User: The target is a P-II family nitrogen regulator from a Planctomycetota bacterium.

Target sequence: MKLVVGIVRPERLEAVKEELARAKVFRLTVSDAQGFAPTDGPGAASAAAAYARAAGGAEPVRKVKLEVAVNEPFVEPTVQAILRGANGGEGASNSSGGDGVVFVLPLDEAVRIRTGERGPEAI

Starting nanobody, numbered sequentially along the chain: QVQLVESGGGLVQAGGSLRLSCAASGSIEIFDAMGWYRQAPGKQRDFLAVILDDGRAYYADSVKGRFTISRDNAKNTAYLQMNSLKVEDTAVYYCAANNQGYRTFQYWGQGTQVTVSS

In silico complex, binder last:
Amino acid sequence: MKLVVGIVRPERLEAVKEELARAKVFRLTVSDAQGFAPTDGPGAASAAAAYARAAGGAEPVRKVKLEVAVNEPFVEPTVQAILRGANGGEGASNSSGGDGVVFVLPLDEAVRIRTGERGPEAI
Amino acid sequence: QVQLVESGGGLVQAGGSLRLSCAASGSIEIFDAMGWYRQAPGKQRDFLAVILDDGRAYYADSVKGRFTISRDNAKNTAYLQMNSLKVEDTAVYYCAANNQGYRTFQYWGQGTQVTVSS
Repeated sequence: MKLVVGIVRPERLEAVKEELARAKVFRLTVSDAQGFAPTDGPGAASAAAAYARAAGGAEPVRKVKLEVAVNEPFVEPTVQAILRGANGGEGASNSSGGDGVVFVLPLDEAVRIRTGERGPEAI
Repeated sequence: QVQLVESGGGLVQAGGSLRLSCAASGSIEIFDAMGWYRQAPGKQRDFLAVILDDGRAYYADSVKGRFTISRDNAKNTAYLQMNSLKVEDTAVYYCAANNQGYRTFQYWGQGTQVTVSS
């Protein structure tokens, strides 16, 4: 079992959901997130100051976090679905960079709240 | 009752090729996914490849570029073309399938032995 975590632009969420559905992935959790990236080199005096410098004094970039628990055969289909949806079907070169990231994390145990089922059948 | 039956296993020399088939019976609907696994003696069952009902295929890194999964939905059959076989590919190969709404493979074949000699 893996937990697949996607950080994508909000405007790509519906396209990602469509690609996940084509991959037979129907369960996901979505949350709002904020992205920060460093824009400056050394000299940050604190964590708060480092984030302010990285953002250039501008607002954080809005992101969406997707979380998908999947069994091994569907890990790669899920990753590819998120990549396809996040990069868009509008063309390959319209990205301004920072299209997001996908993490694949080990998932030791899942427990379905309704039934108490554990492991692969819980997800 | 759905049954999956693998065929095409056997003995082959390293560098050779084999094509495995997995025929399904007892199902009226095409499977959402069909896949291949293998299990070498003393090892865990390893995922190799999965193919969705629209023909999109995905592979484990260990076999990417050497193995090709395909399916024929009209025959309810999956195939695994194995090229450039290595001694390390020696295992029992299992076919698996699932129906709509399932997140695990519900159906498993009995397995077919593939032995790669040096």

Model: All structures and effects here come from computation, not from experiment.

User: What happens to binding in the D53H variant?

Model: It is predicted to go down. The binder's D53, in CDR2, forms a salt bridge with K24 in a target loop. Histidine still rests against that lysine but gives up the charge pairing. A new backbone hydrogen bond between the binder's Y102 and K24 apparently does not compensate.

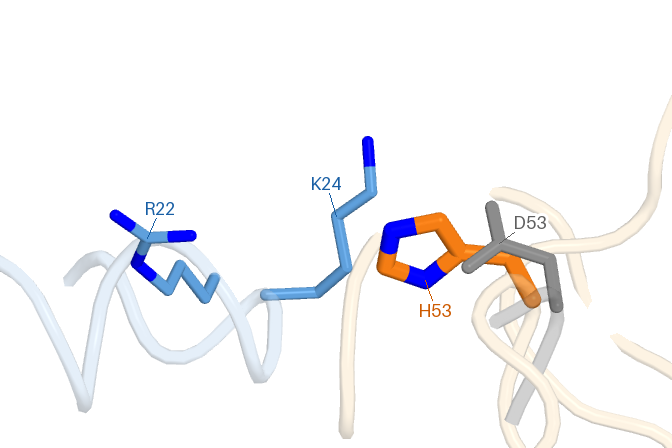
D53H beside target R22 and K24, with the old side chain in gray, the new one in orange and target residues in blue. Throughout, dashed lines are the polar contacts of just the one model drawn; the text follows the consensus of the predictions, so the two can differ.

User: Would swapping the running best for the Y58Q variant improve our hit against the target?

Model: No, the prediction is a large setback. Y58, in the binder's CDR2, lies against E76, P77 and Q80 on a target helix. With glutamine, no reliable binding arrangement emerges, which suggests that a flexible, polar side chain cannot replace the broad ring.

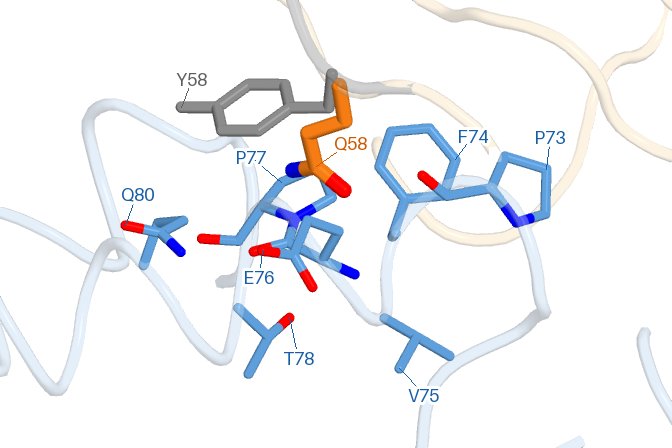
Y58Q laid onto the earlier design's pose, near target residues including E76, P77 and Q80.

User: Predict the consequence of D53W for target engagement.

Model: Probably no change in predicted engagement. Tryptophan loses the salt bridge to target K24, but it leans on that lysine and hydrogen-bonds to the backbone of target R22. These contacts may offset the lost charge pair. The running best keeps D53.

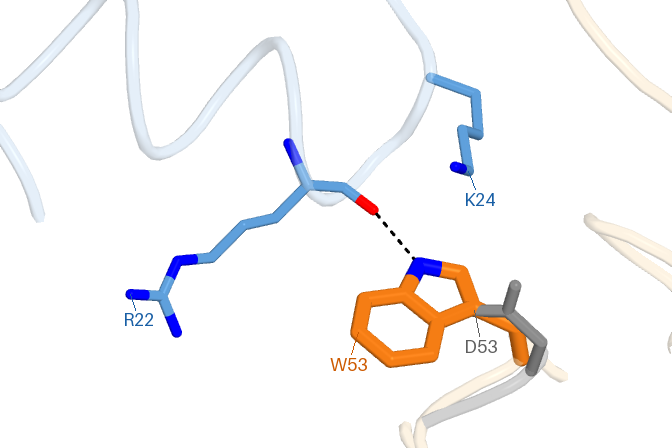
D53W with target R22 and K24.

User: What happens to binding in the Y58L variant?

Model: It is expected to fall sharply. The tyrosine's contacts with target E76, P77 and Q80 give way to a complex that cannot be modelled with confidence. Since leucine fares as poorly as glutamine, hydrophobicity alone seems insufficient, and a flat aromatic surface may be what matters.

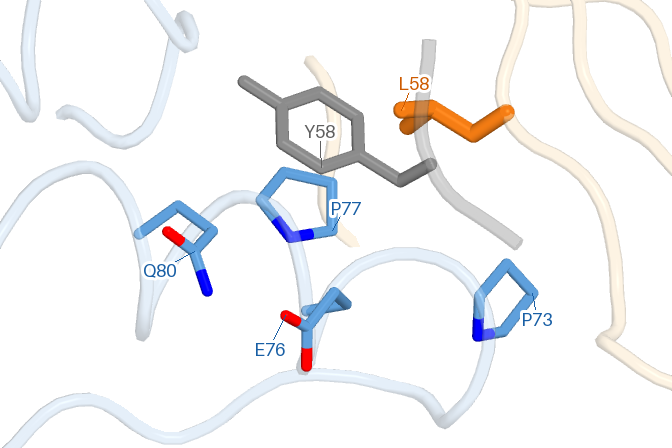
Y58L with target P73, E76, P77 and Q80.

User: Would the L52W variant be an improvement on the running best?

Model: No, it is a major predicted setback. L52 in CDR2 sits against A23 on a target helix. With tryptophan, the binder finds no dependable placement, plausibly because the double ring is too big for the space.

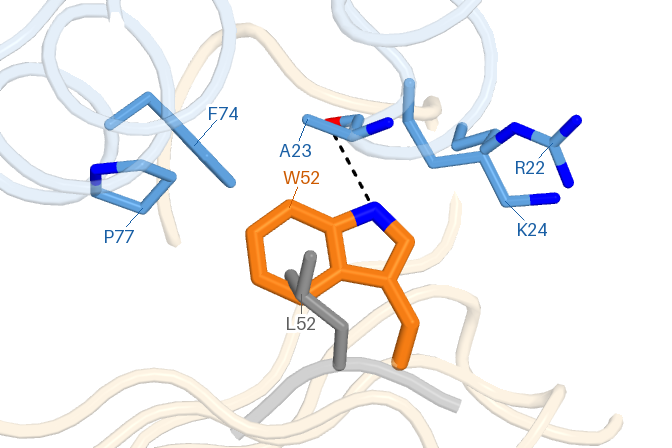
L52W among target R22, A23, K24, F74 and P77.

User: Predict the consequence of T104S for target engagement.

Model: Stronger engagement is predicted. T104, in CDR3, touches target P120 and E121 and hydrogen-bonds to E121. Serine sheds that packing, keeps the bond and adds another to target N71.

Nearby, the binder's Y102 gains a backbone hydrogen bond with target K24 and contact with V25 and R27, while its R103 loses a backbone bond to N71 and packing on I123. Removing the methyl group may let the loop settle differently. T104S joins the running best.

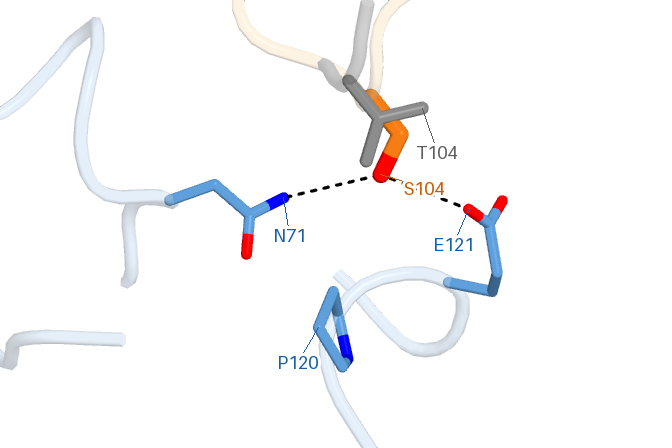
T104S with target N71, P120 and E121.

User: What happens to binding in the D32N variant?

Model: Predicted binding goes down. D32, in CDR1, lies against target K24, whereas asparagine hardly reaches it. The binder's Y102 also loses a hydrogen bond to the backbone of target I123. The side chains are similar in size, so the negative charge probably helps hold this position near the lysine.

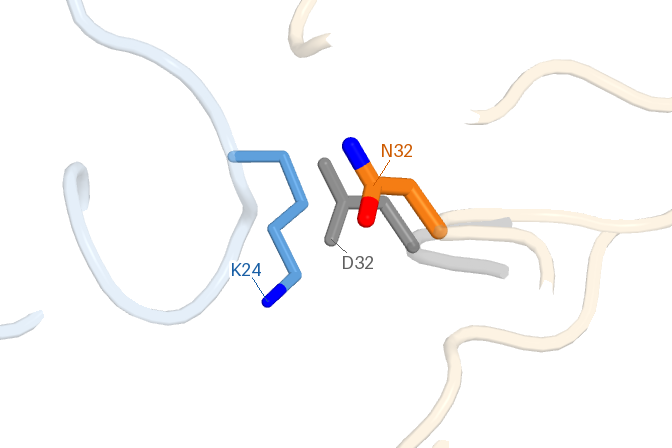
D32N beside target K24.

User: Would swapping the running best for D53E improve our hit?

Model: No, it comes out as a predicted setback. Glutamate keeps the salt bridge with target K24, and new hydrogen bonds join binder Y58 to target R84 and binder R103 to the backbone of target E121. The contacts do not explain the decline, but charge alone is evidently not enough at position 53.

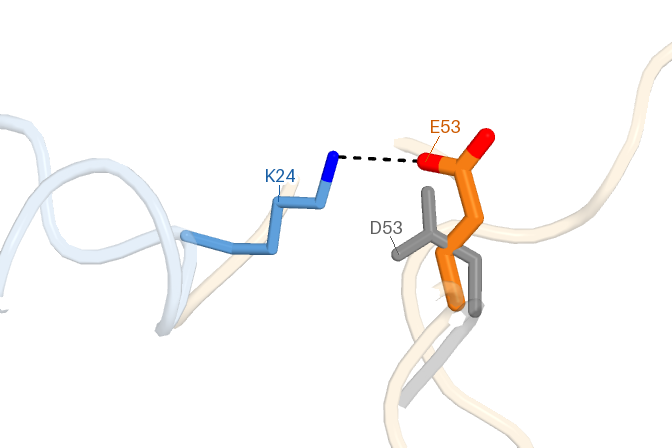
D53E beside target K24.

User: How should R103H affect target engagement?

Model: It is predicted to weaken it. R103, in CDR3, sits near the like charges of target R27 and R112. Histidine avoids that, touches target V25 and V70, and makes hydrogen bonds involving the A69 backbone and N71. However, the binder's Y102 loses its backbone bond with target K24 and its packing on V25 and F74. The cost to that neighbor may outweigh the local gain.

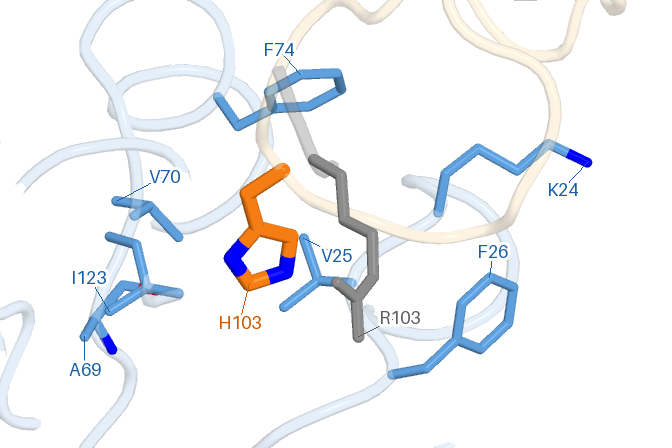
R103H among target residues including V25, A69 and V70.

User: What happens to binding in the Y102D variant?

Model: It is predicted to go up. Y102, in CDR3, spreads over target K24, V25, R27, F74 and I123. Aspartate keeps the backbone hydrogen bond with K24 and the contact with V25 and F74, gives up I123, and forms a salt bridge with R27. Pairing with that arginine seems worth more than the ring's wider coverage. Y102D is carried forward alongside T104S.

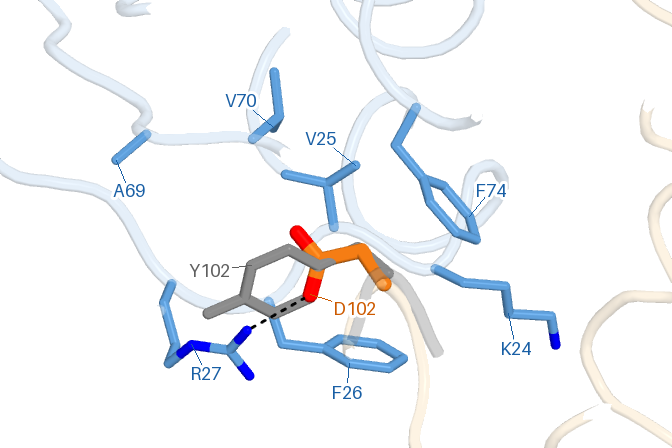
Y102D among target residues including K24, V25, R27 and F74.

User: Would moving from the running best to L52F improve our hit?

Model: No, the modelling points to a setback. Leucine touches target A23, and phenylalanine extends to K24, F74 and P77 too. The binder's R56 and Y58 gain contacts with target R84, but R56 also nears the like-charged R22.

Meanwhile, binder D32 loses a salt bridge to target K24, and framework residues F47 and V50 come off target E72 and P73, respectively. The extra bulk appears to displace other parts of the interface.

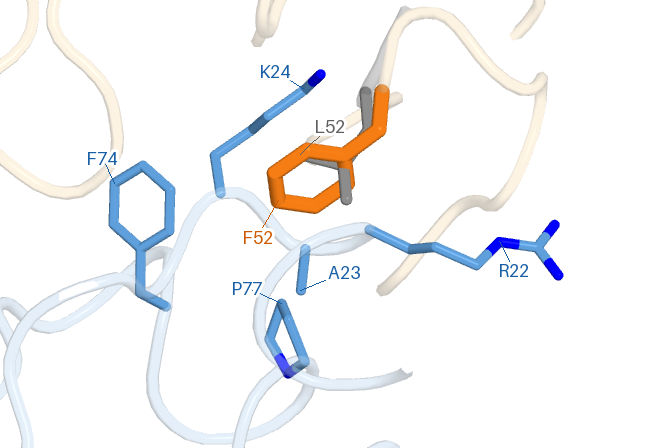
L52F with target R22, A23, K24, F74 and P77.

User: Predict the consequence of D54E for target engagement.

Model: Engagement is expected to stay about the same. Either acid at this CDR2 position only grazes target R22, so the added length has little to act on. The binder's R56 picks up contact with target R84 to no clear benefit, and D54 stays.

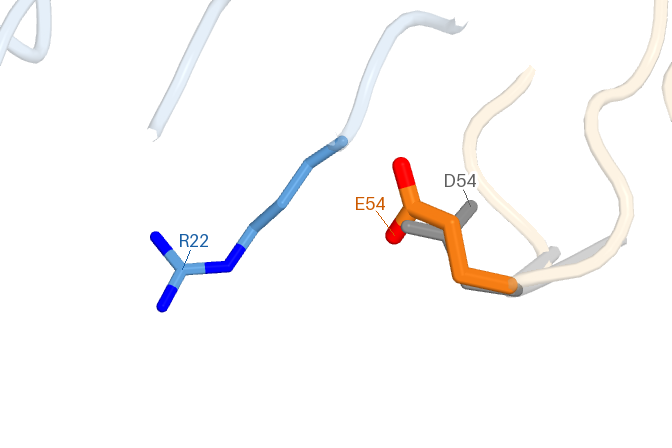
D54E near target R22.

User: What happens to binding with I30P, Y58W, D102R and R103S together?

Model: Predicted binding goes up. Position 30, in CDR1, makes no lasting target contact before or after. W58 covers target E76, P77 and Q80 as tyrosine did, and adds a hydrogen bond to Q80.

CDR3 rearranges its contacts. R102 gives up aspartate's links to target K24, V25, F74 and R27. Although close to the positive R27 and R112, it forms a salt bridge with E117, hydrogen-bonds to the E121 backbone and rests on I123. S103 escapes the repulsion its arginine faced, tucks against target V70 and F74, and hydrogen-bonds with N71 and the I123 backbone.

Elsewhere, binder L52 gains contact with target K24 and the G101 backbone bonds to target R27, while S104 loses hydrogen bonds to target P120 and E121. No single substitution can take the credit, and all four enter the running best.

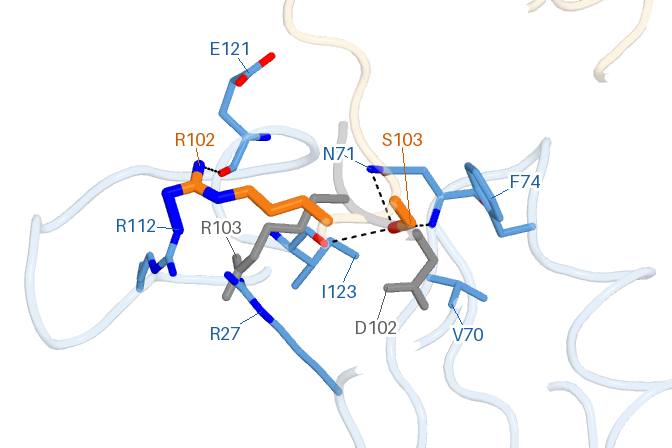
D102R and R103S, with the old binder laid onto the new pose, near target R27, V70, N71, F74, R112, E121 and I123.

User: Would swapping the running best for S104F improve our hit?

Model: No, a setback is predicted. S104 now only skims target N71, P120, E121 and I123. Phenylalanine presses on E121, but binder W58 loses its hold on target Q80, and L52 leaves target K24. A large group here may shift the binder enough to loosen CDR2.

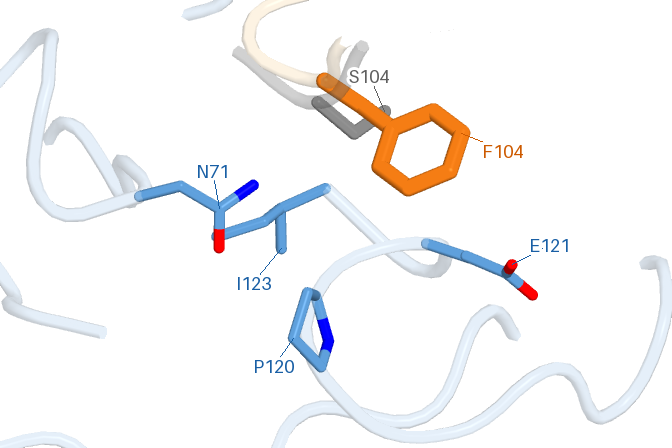
S104F with target N71, P120, E121 and I123.

User: Predict the consequence of S104P for target engagement.

Model: The prediction is weaker engagement. Proline sits more firmly on target P120 and E121 than serine does, yet W58 again loses target Q80, and G101 loses its backbone bond to target R27. Proline's rigidity may distort the loop. As with threonine and phenylalanine, more packing at this position does not pay.

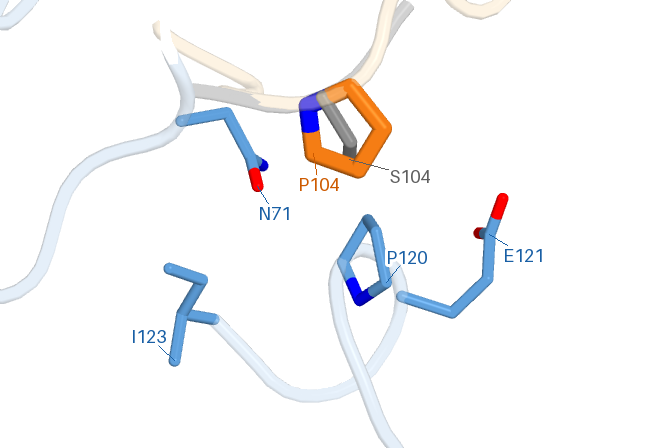
S104P with target N71, P120, E121 and I123.

User: What happens to binding in the G101A variant?

Model: It is expected to stay put. Alanine preserves this CDR3 position's backbone hydrogen bond to target R27, and its methyl group meets target F26. The addition seems tolerated without helping, so the running best keeps glycine.

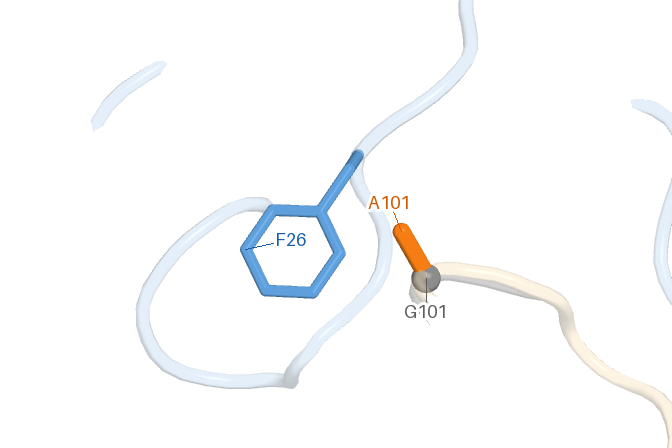
G101A beside target F26.

User: Would the W58F variant improve our hit over the running best?

Model: No, it is predicted to be a lateral change. Phenylalanine still covers target E76 and P77, though the packing and hydrogen bond with Q80 disappear, as does the contact between binder L52 and target K24. This suggests that an aromatic ring on the helix matters more than the bond to Q80. W58 remains.

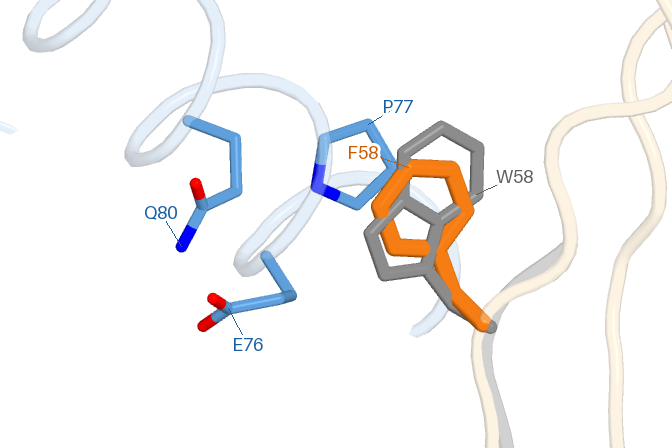
W58F with target E76, P77 and Q80.

User: Predict the consequence of L52F for engagement in the current running best.

Model: Much weaker engagement is predicted. Leucine touches target A23 and K24, and phenylalanine again adds F74 and P77. Binder D32 loses its salt bridge with K24, and W58 loses its hydrogen bond to target Q80. Binder R56 trades its bond to the target's R22 backbone for a salt bridge with E19, while nearing R22's positive charge. Once more, a larger residue seems to unsettle its neighbors.

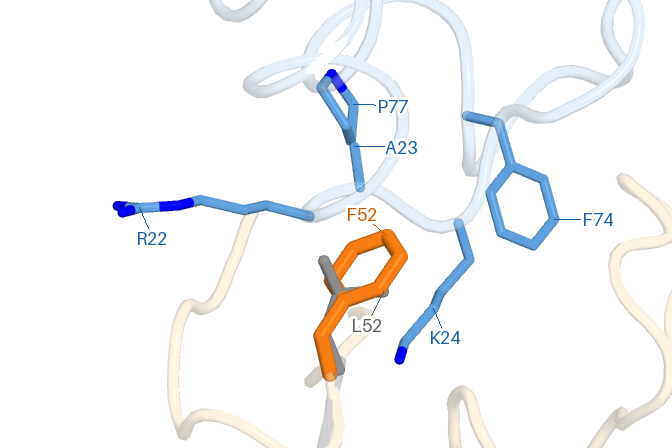
L52F among target R22, A23, K24, F74 and P77.

User: Which design is best overall, and what does this target want from a binder?

Model: The best carries I30P, Y58W, Y102R, R103S and T104S. It is predicted to bind far better than the starting nanobody, and its interface is modelled with confidence.

Its sequence is: QVQLVESGGGLVQAGGSLRLSCAASGSIEPFDAMGWYRQAPGKQRDFLAVILDDGRAWYADSVKGRFTISRDNAKNTAYLQMNSLKVEDTAVYYCAANNQGRSSFQYWGQGTQVTVSS

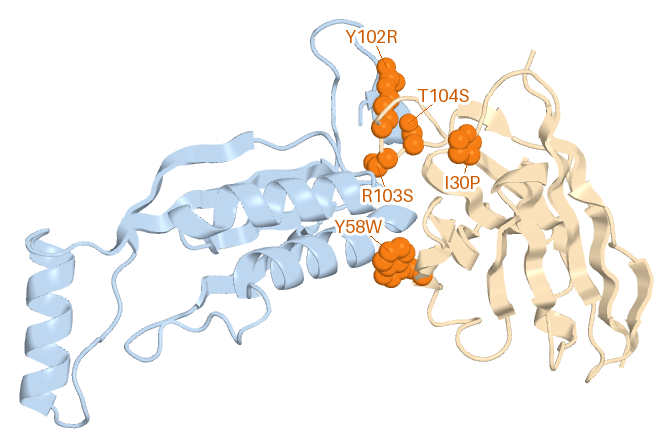
The whole final complex, with the target in pale blue, the binder in pale orange and side chains that differ from the start as orange spheres.

The predictions favor an aromatic residue at binder position 58, against target E76 and P77, and leucine at 52, beside target A23. They favor aspartates at 32 and 53 around target K24, although tryptophan is tolerated at 53. The binder's A33, F47, V50 and F105 provide nonpolar contact across target E72, P73 and F74, but their importance is untested.

In CDR3, the predictions favor serine at 104 and a charged residue at 102 with an oppositely charged partner. That can be aspartate facing target R27 or, within the combined substitution, arginine reaching target E117 while S103 hydrogen-bonds to N71 and I123.

They argue against glutamine or leucine at 58, large rings at 52, asparagine at 32, histidine or glutamate at 53, histidine at 103, and bulk or rigidity at 104. A side chain that touches more of this target often fares worse when its neighbors lose their contacts.